User: A target tyrosine lines the pocket where a leucine of this 80-residue minibinder sits. The target is a bacterial transmembrane protein.

Target: MRWLTALLLLSSALLAPAIQAQSAEASLKAALLYRFVQYSEWSANVPERQHYCIGGDPEVFTALTAMLQQSEEQVTLLTDANEAATCTVLFLSLHLAKQADWGLLLQSPARLTVVEGAELFRKGAMFGLIAEPQRISFRVNLTLARQNGFHLSAQMLKLAKEIH

Starting binder: SDEEAKMTADATQAAIIILANGLDVNDPEVLDEIFKKLGLDLNPEEKKKIKRKISLVIQQFYVIFPDEEAREKFLDLFKN

Backbone model:
């Protein structure tokens, strides 16, 4: 009887970490997105105010909105690829970045672009977030960033899993 | 809810500060300095609630980043 009670408590503990890990993961992704912007410098057409646009991840949108609540910077959850005209920063979930109309948004040189997925960041994103079994890491397409007129800090580049 | 999402985001920012600077989450002076830094004006009940979330986020950080080198690389992004 006591071992059955211990088994039920162990099951509940396993489910609780998984649920909380999902929420914490979204907040950590939002924090990374914010730090990418802080460590990046537009060389031309410097925006007076950042407009963060999040596609396909309502939890990242919610976390970033809360982080920037006292800021004049704008955060939008995109529901349509056509809504992105004023975005200075774009984050796309893996599943949206695979879709042609959403993937085309990555090809604007004026945006700082972030995708989920190692393979998809080669399709025009400056940063790729990688959810590995043991961590969240990122890759940087430095060639693309420079072509699009961005200067990325050496401090951030040292922490990238891979630089292209 | 919007209130819970905000508290989770604030707790995550606090947890990152604690982890990046090797601080003690159980030290009330540490927490008060962090709340001041984050611009949080919290009553005692709210302080208890956010402390529980901060502790939980710290636990989940080690679940997400079990590798010490990966943790250090992540936290270094937030040390300046």
């Amino acid at each position: 009887m006591r071992w059955l009670t211990a088994l039920l408590l162990l099951s509940s503990a396993l489910l609780a970490p998984a649920i909380q890990a999902q929420s914490a993961e979204a907040s950590l992704k939002a924090a990374l997105l914010y730090r990418f912007v802080q460590y990046s410098e537009w060389s031309a057409n410097v925006p007076e105010r950042q407009h963060y646009c999040i596609g396909g991840d309502p939890e990242v949108f919610t976390a970033l909105t809360a982080m920037l609540q006292q800021s004049e910077e704008q955060v939008t959850l995109l529901t349509d690829a056509n809504e992105a005209a004023t975005c200075t920063v774009l984050f796309l979930s893996l599943h949206l970045a695979k879709q042609a109309d959403w993937g085309l948004l990555l090809q604007s040189p004026a945006r700082l672009t972030v995708v989920e997925g190692a393979e998809l960041f080669r399709k025009g994103a400056m940063f790729g977030l990688i959810a590995e079994p043991q961590r969240i890491s990122f890759r940087v397409n430095l060639t693309l960033a420079r072509q699009n007129g961005f200067h990325l800090s050496a401090q951030m580049l040292k922490l990238a899993k891979e630089i292209h | 809810s919007d209130e819970e999402a905000k508290m989770t985001a604030d707790a995550t920012q606090a947890a990152i500060i604690i982890l990046a600077n090797g601080l003690d989450v159980n030290d009330p002076e540490v927490l008060d300095e962090i709340f001041k830094k984050l611009g949080l004006d919290l009553n005692p009940e709210e302080k208890k609630k956010i402390k529980r979330k901060i502790s939980l986020v710290i636990q989940q950080f080690y679940v997400i980043f079990p590798d010490e080198e990966a943790r250090e690389k992540f936290l270094d992004l937030f040390k300046n």

How are the variants judged?

Advisor: Every structure and every change in binding is a computer prediction, not a measurement. Each variant is built on and compared with the template, the best design so far.

User: What do the binder substitutions K49R, L56N, Q60V and A70S do?

Advisor: Leu56 rests on target Gln20, and Gln60 on target Pro17 and Gln20. Ala70 grazes target Arg135, while Lys49 has no lasting contact. Computed binding stays about level, so the template stands. The variant's placement is uncertain, leaving its contacts unknown.

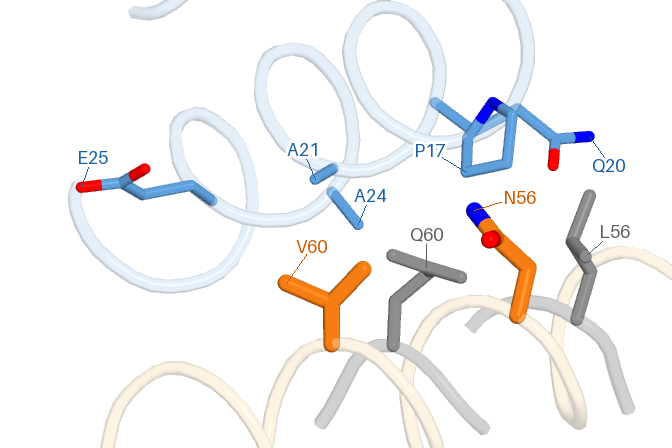
Q60V and L56N near target Pro17 and Gln20, with old side chains gray, new ones orange and target residues blue. Throughout, dashed lines are the polar contacts of just the one model drawn; a bond that most other predictions lack is treated as absent in the text.

User: What about G39N, L56N and A70K?

Advisor: Gly39, in a loop, brushes target Gln70, while Leu56 meets target Gln20 and Ala70 skims target Arg135. Computed binding goes down, and no reliable arrangement emerges. Lysine might repel that arginine, but its effect is not isolated.

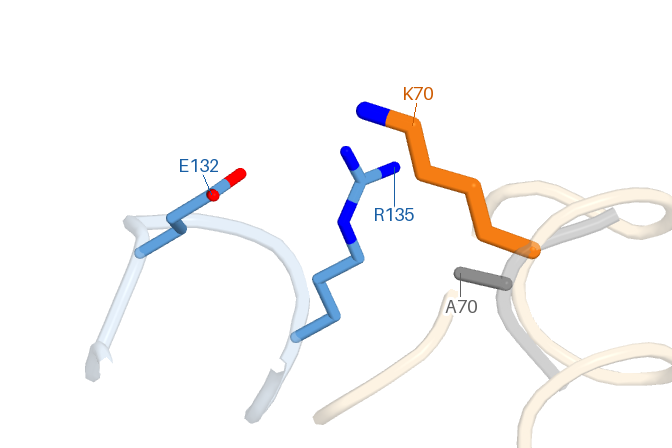
A70K overlaid on the template's pose, near target Glu132 and Arg135.

User: And K6T, G39S and I64E?

Advisor: Lys6 lies against target Ala66 and Gln69, and Gly39 near target Gln70. Ile64, on helix 3, covers target Ala24, Glu25 and Leu28 and shares a backbone hydrogen bond with Arg135. Computed binding drops. The docking is unclear, though glutamate plausibly suits neither a greasy leucine nor another acid.

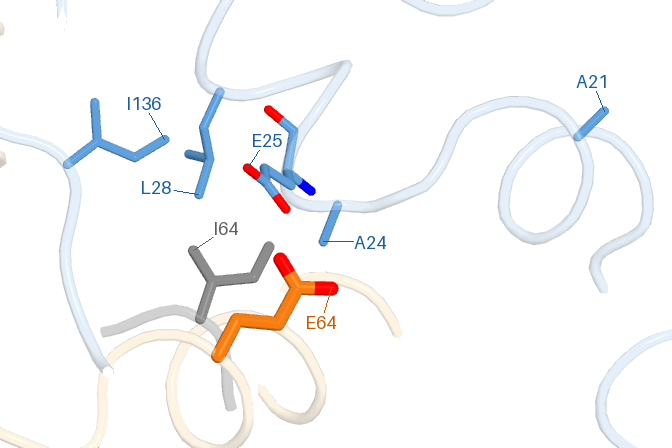
I64E beside target Ala24, Glu25 and Leu28.

User: How do A5K, T8I and I64Y fare?

Advisor: On helix 1, Ala5 lightly touches target Thr62 and Ala66, and Thr8 target Ser23 and Ser27. Ile64 occupies the patch around target Leu28. Computed binding goes up, making this the template. Tyr64 lies across target Glu25, Leu28, Arg135 and Ile136, Ile8 presses on target Ser23, and Lys5 just reaches target Glu59 and Thr62. The ring may help by bridging the target's helix and strand, although the three substitutions share the credit.

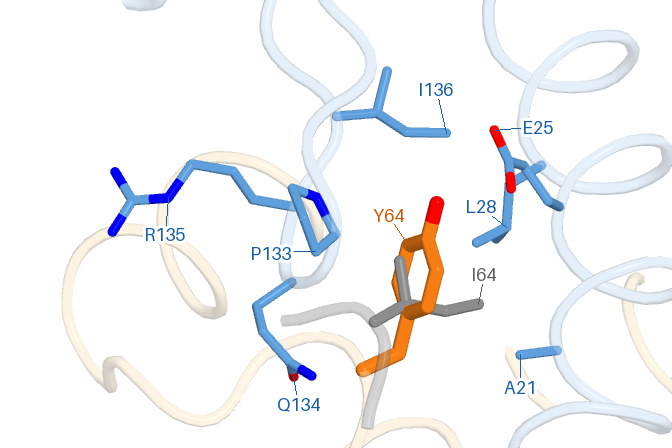
I64Y among target Glu25, Leu28, Arg135 and Ile136.

User: What does L56N do alone?

Advisor: Leu56, on helix 3, leans on target Gln20. Computed binding is essentially unchanged, and the template keeps leucine. Asn56 gives up the contact, suggesting that it matters little, although binder Lys5 and Lys6 gain packing that may compensate.

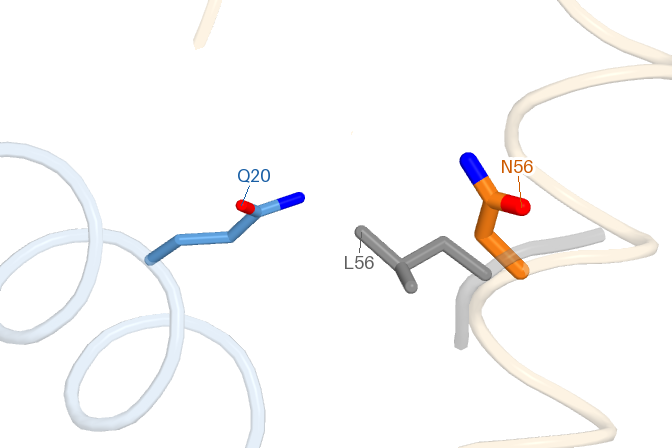
L56N beside target Gln20.

User: And A70Y?

Advisor: Ala70, on helix 4, only grazes target Arg135. Computed binding holds about steady, so alanine stays. Tyr70 reaches target Leu159, but binder Lys73 loses its contact there, and the binder's Phe65 and Pro66 lose some packing too. Gains and losses may cancel.

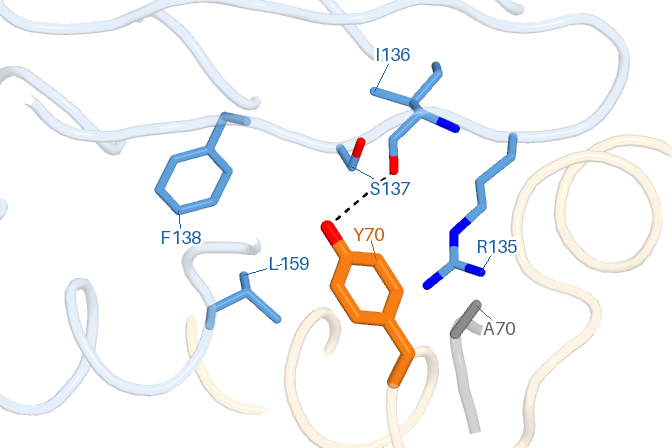
A70Y near target Arg135 and Leu159.

User: What happens with D10H?

Advisor: Asp10, on helix 1, makes glancing contact with target Ala66 and Gln69. Computed binding goes up sharply, and His10 joins the template. It sits against target Ala66 and hydrogen-bonds to its backbone, while binder Lys5 gains a salt bridge to target Glu59. This substitution stands alone, so the credit is clear. Histidine can donate a hydrogen bond, which charged aspartate cannot, and that probably helps seat the helix.

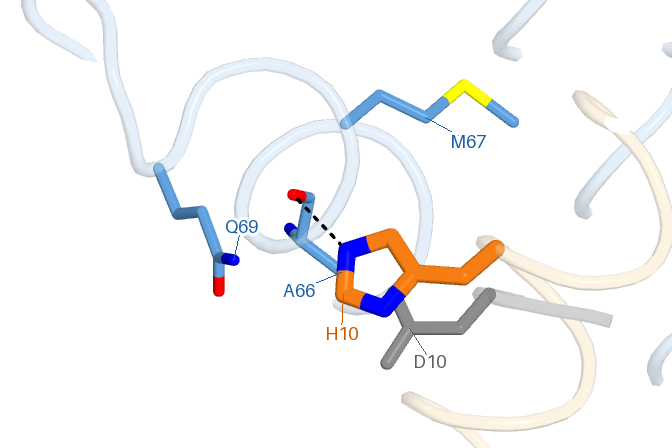
D10H beside target Ala66, Met67 and Gln69.

User: What about I16W, P66Q, K73H and F78W?

Advisor: Ile16 skims target Leu28 and Ala31, Pro66 meets target Gln134, and Lys73 target Leu159. Phe78 nestles against target Ala31, Leu32 and Arg35. Computed binding falls steeply, with no dependable placement. Two tryptophans may overcrowd the same stretch of target helix, though the other substitutions could contribute.

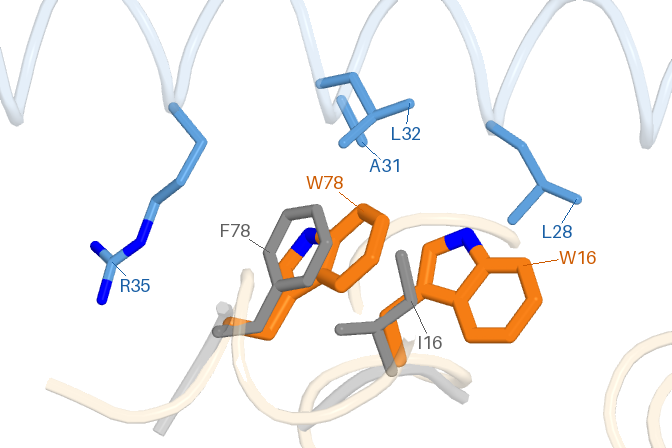
F78W and I16W overlaid on the template's pose, near target Leu28, Ala31, Leu32 and Arg35.

User: And I50A, I54V, Q60V and K79R?

Advisor: Ile50 and Ile54, on helix 3, have no steady target partner. Gln60 touches target Gln20, and Lys79 makes a backbone hydrogen bond to target Arg35. Computed binding goes down. Val60 shifts to target Ala21 and Ala24, Arg79 bonds to target Gln155 instead, and binder Tyr64 leaves target Leu28. Trimming both isoleucines might also loosen the binder's own fold.

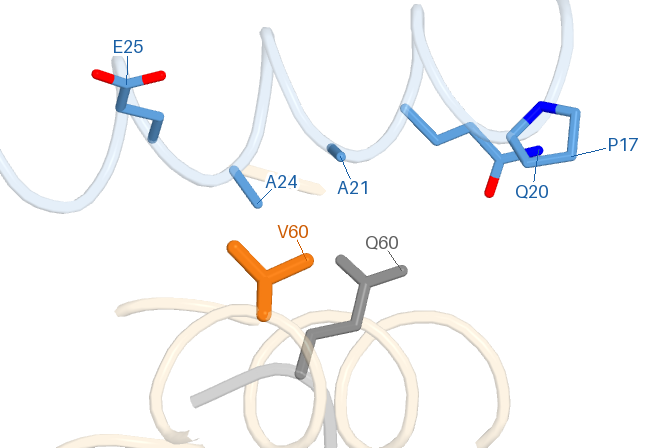
Q60V near target Gln20, Ala21 and Ala24.

User: How about T12V, N43S, P44E and Q59K?

Advisor: Only Thr12, on helix 1, steadily touches the target, at Ser27 and Leu28. Computed binding rises, and all four substitutions enter the template. Val12 keeps those contacts and adds target Ala24, while binder Tyr64 gains a hydrogen bond to target Glu25. Exchanging a hydroxyl for a methyl plausibly suits this largely nonpolar patch. The other three remain off the interface but could act indirectly.

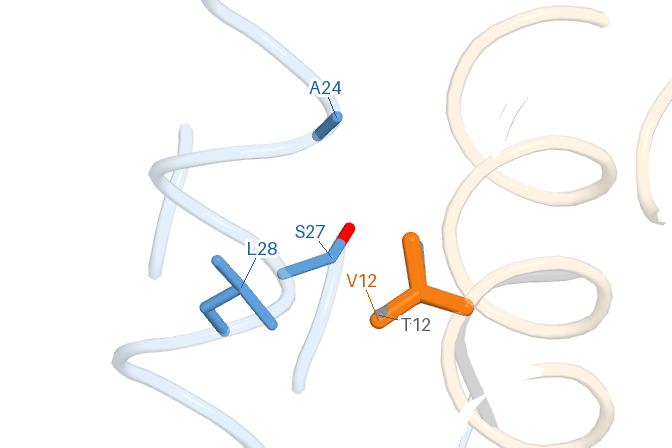
T12V against target Ala24, Ser27 and Leu28.

User: What comes of I8F, L38A, Y64W and L77A?

Advisor: Ile8 contacts target Gln20, Ser23 and Ala24, Leu38 brushes target Gln70, and Tyr64 engages target Glu25, Leu28 and Ile136. Leu77 fills the target pocket of Arg35, Tyr39, Phe138, Met156 and Leu159. Computed binding goes far down, and the complex is poorly defined. Emptying that pocket is a likely cause, but the bulkier rings may also fit badly.

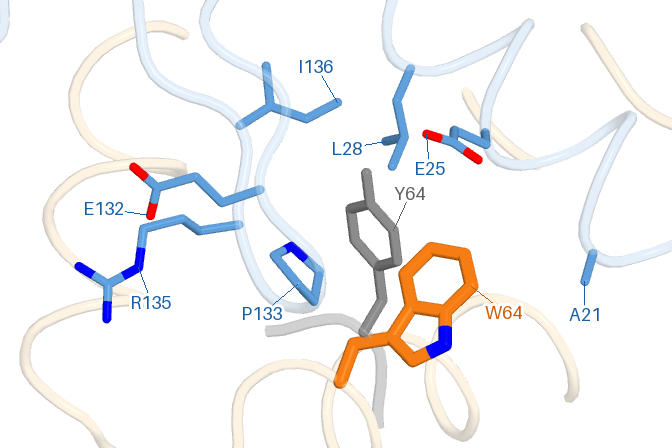
Y64W overlaid on the template's pose, near target Glu25, Leu28 and Ile136.

User: And V63Y by itself?

Advisor: Val63, on helix 3, has no persistent contact with the target. Computed binding plunges. Tyr63 has none either, so contacts do not explain the result. Perhaps the large ring disturbs the binder's own packing.

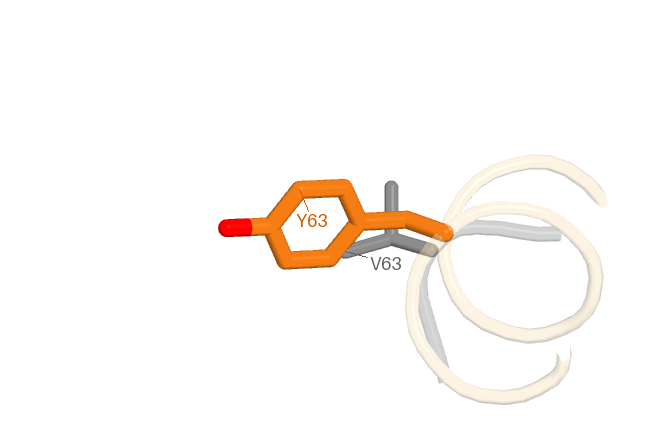
V63Y, with no target residue close enough to draw.

User: What do I16G, K53R and K73R do?

Advisor: Ile16 lightly meets target Leu28 and Ala31, Lys53 grazes target Gln20, and Lys73 rests on target Leu159. The result is a large drop in computed binding, with no trustworthy pose. Both arginines preserve charge, so suspicion falls on glycine destabilizing helix 1, though nothing isolates it.

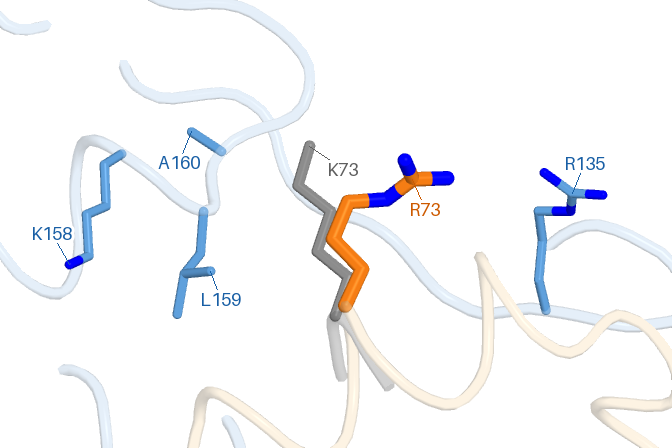
K73R overlaid on the template's pose, near target Lys158 and Leu159.

User: What about Q13F, L38Y and G39N?

Advisor: Gln13 lies on target Met67. Leu38 skims target Gln70, to which Gly39 makes a backbone hydrogen bond. Computed binding declines. Phe13 keeps its contact and adds target Ala31, Tyr38 brushes target Met67, and Asn39 touches target Gln70 without the bond. Binder Ile8 and Val12 lose some packing, so the ring may nudge helix 1 out of place, or the loop may need glycine.

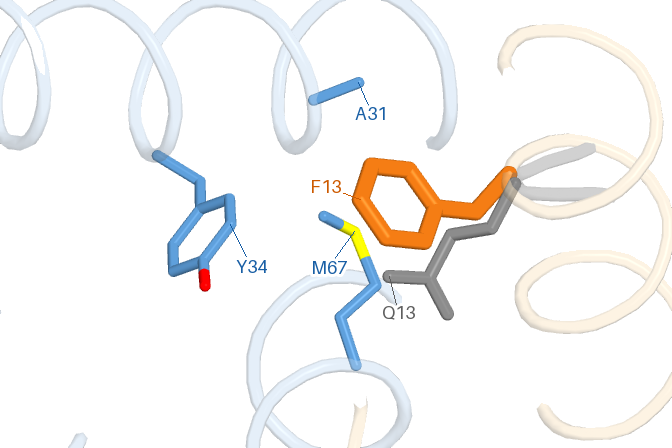
Q13F near target Ala31, Tyr34 and Met67.

User: And K5T, H10Y, L56D and F78L?

Advisor: Lys5 pairs with target Glu59, His10 bonds to target Ala66, Leu56 meets target Gln20, and Phe78 covers target Ala31, Leu32 and Arg35. Computed binding goes down heavily. The variant cannot be placed with confidence, but losing the salt bridge while altering the hydrogen-bonding ring and aromatic packing could explain it.

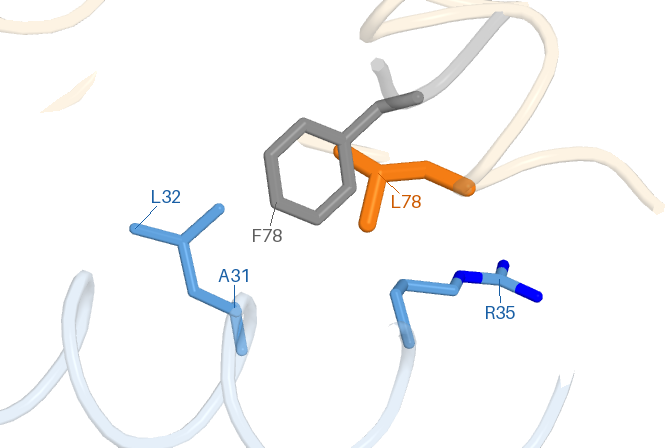
F78L near target Ala31, Leu32 and Arg35.

User: Which design comes out best?

Advisor: The template carrying A5K, T8I, D10H, T12V, N43S, P44E, Q59K and I64Y. Its computed binding is far above the start's, and its interface is confidently predicted.

Final binder: SDEEKKMIAHAVQAAIIILANGLDVNDPEVLDEIFKKLGLDLSEEEKKKIKRKISLVIKQFYVYFPDEEAREKFLDLFKN

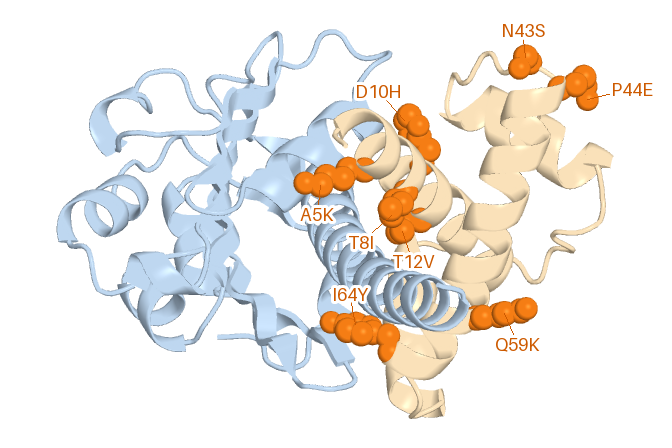
The final complex, with the target pale blue, the binder pale orange and side chains that differ from the start as orange spheres.

User: What does this target want from a binder?

Advisor: On binder helix 1, the predictions most clearly favor His10, hydrogen-bonded to the backbone of target Ala66. With evidence only from combined substitutions, they also favor positive Lys5 opposite target Glu59, and nonpolar Ile8 and Val12 along target Gln20 to Leu28. Likewise, Tyr64 on helix 3 offers a ring for target Leu28 and Ile136 and a hydrogen bond for Glu25.

On helix 4, the favored design keeps Leu77 in the pocket beside target Tyr39, with aromatic Phe74 and Phe78 over target Leu32. Its loops retain Gly39 beside target Gln70 and acidic Asp67 against target Arg135.

The predictions disfavor tyrosine at binder position 63, even without a target contact. Less certainly, since these come in groups, they disfavor glutamate or tryptophan at 64, glycine or tryptophan at 16, shrinking Leu77, and replacing Gly39 or Phe78.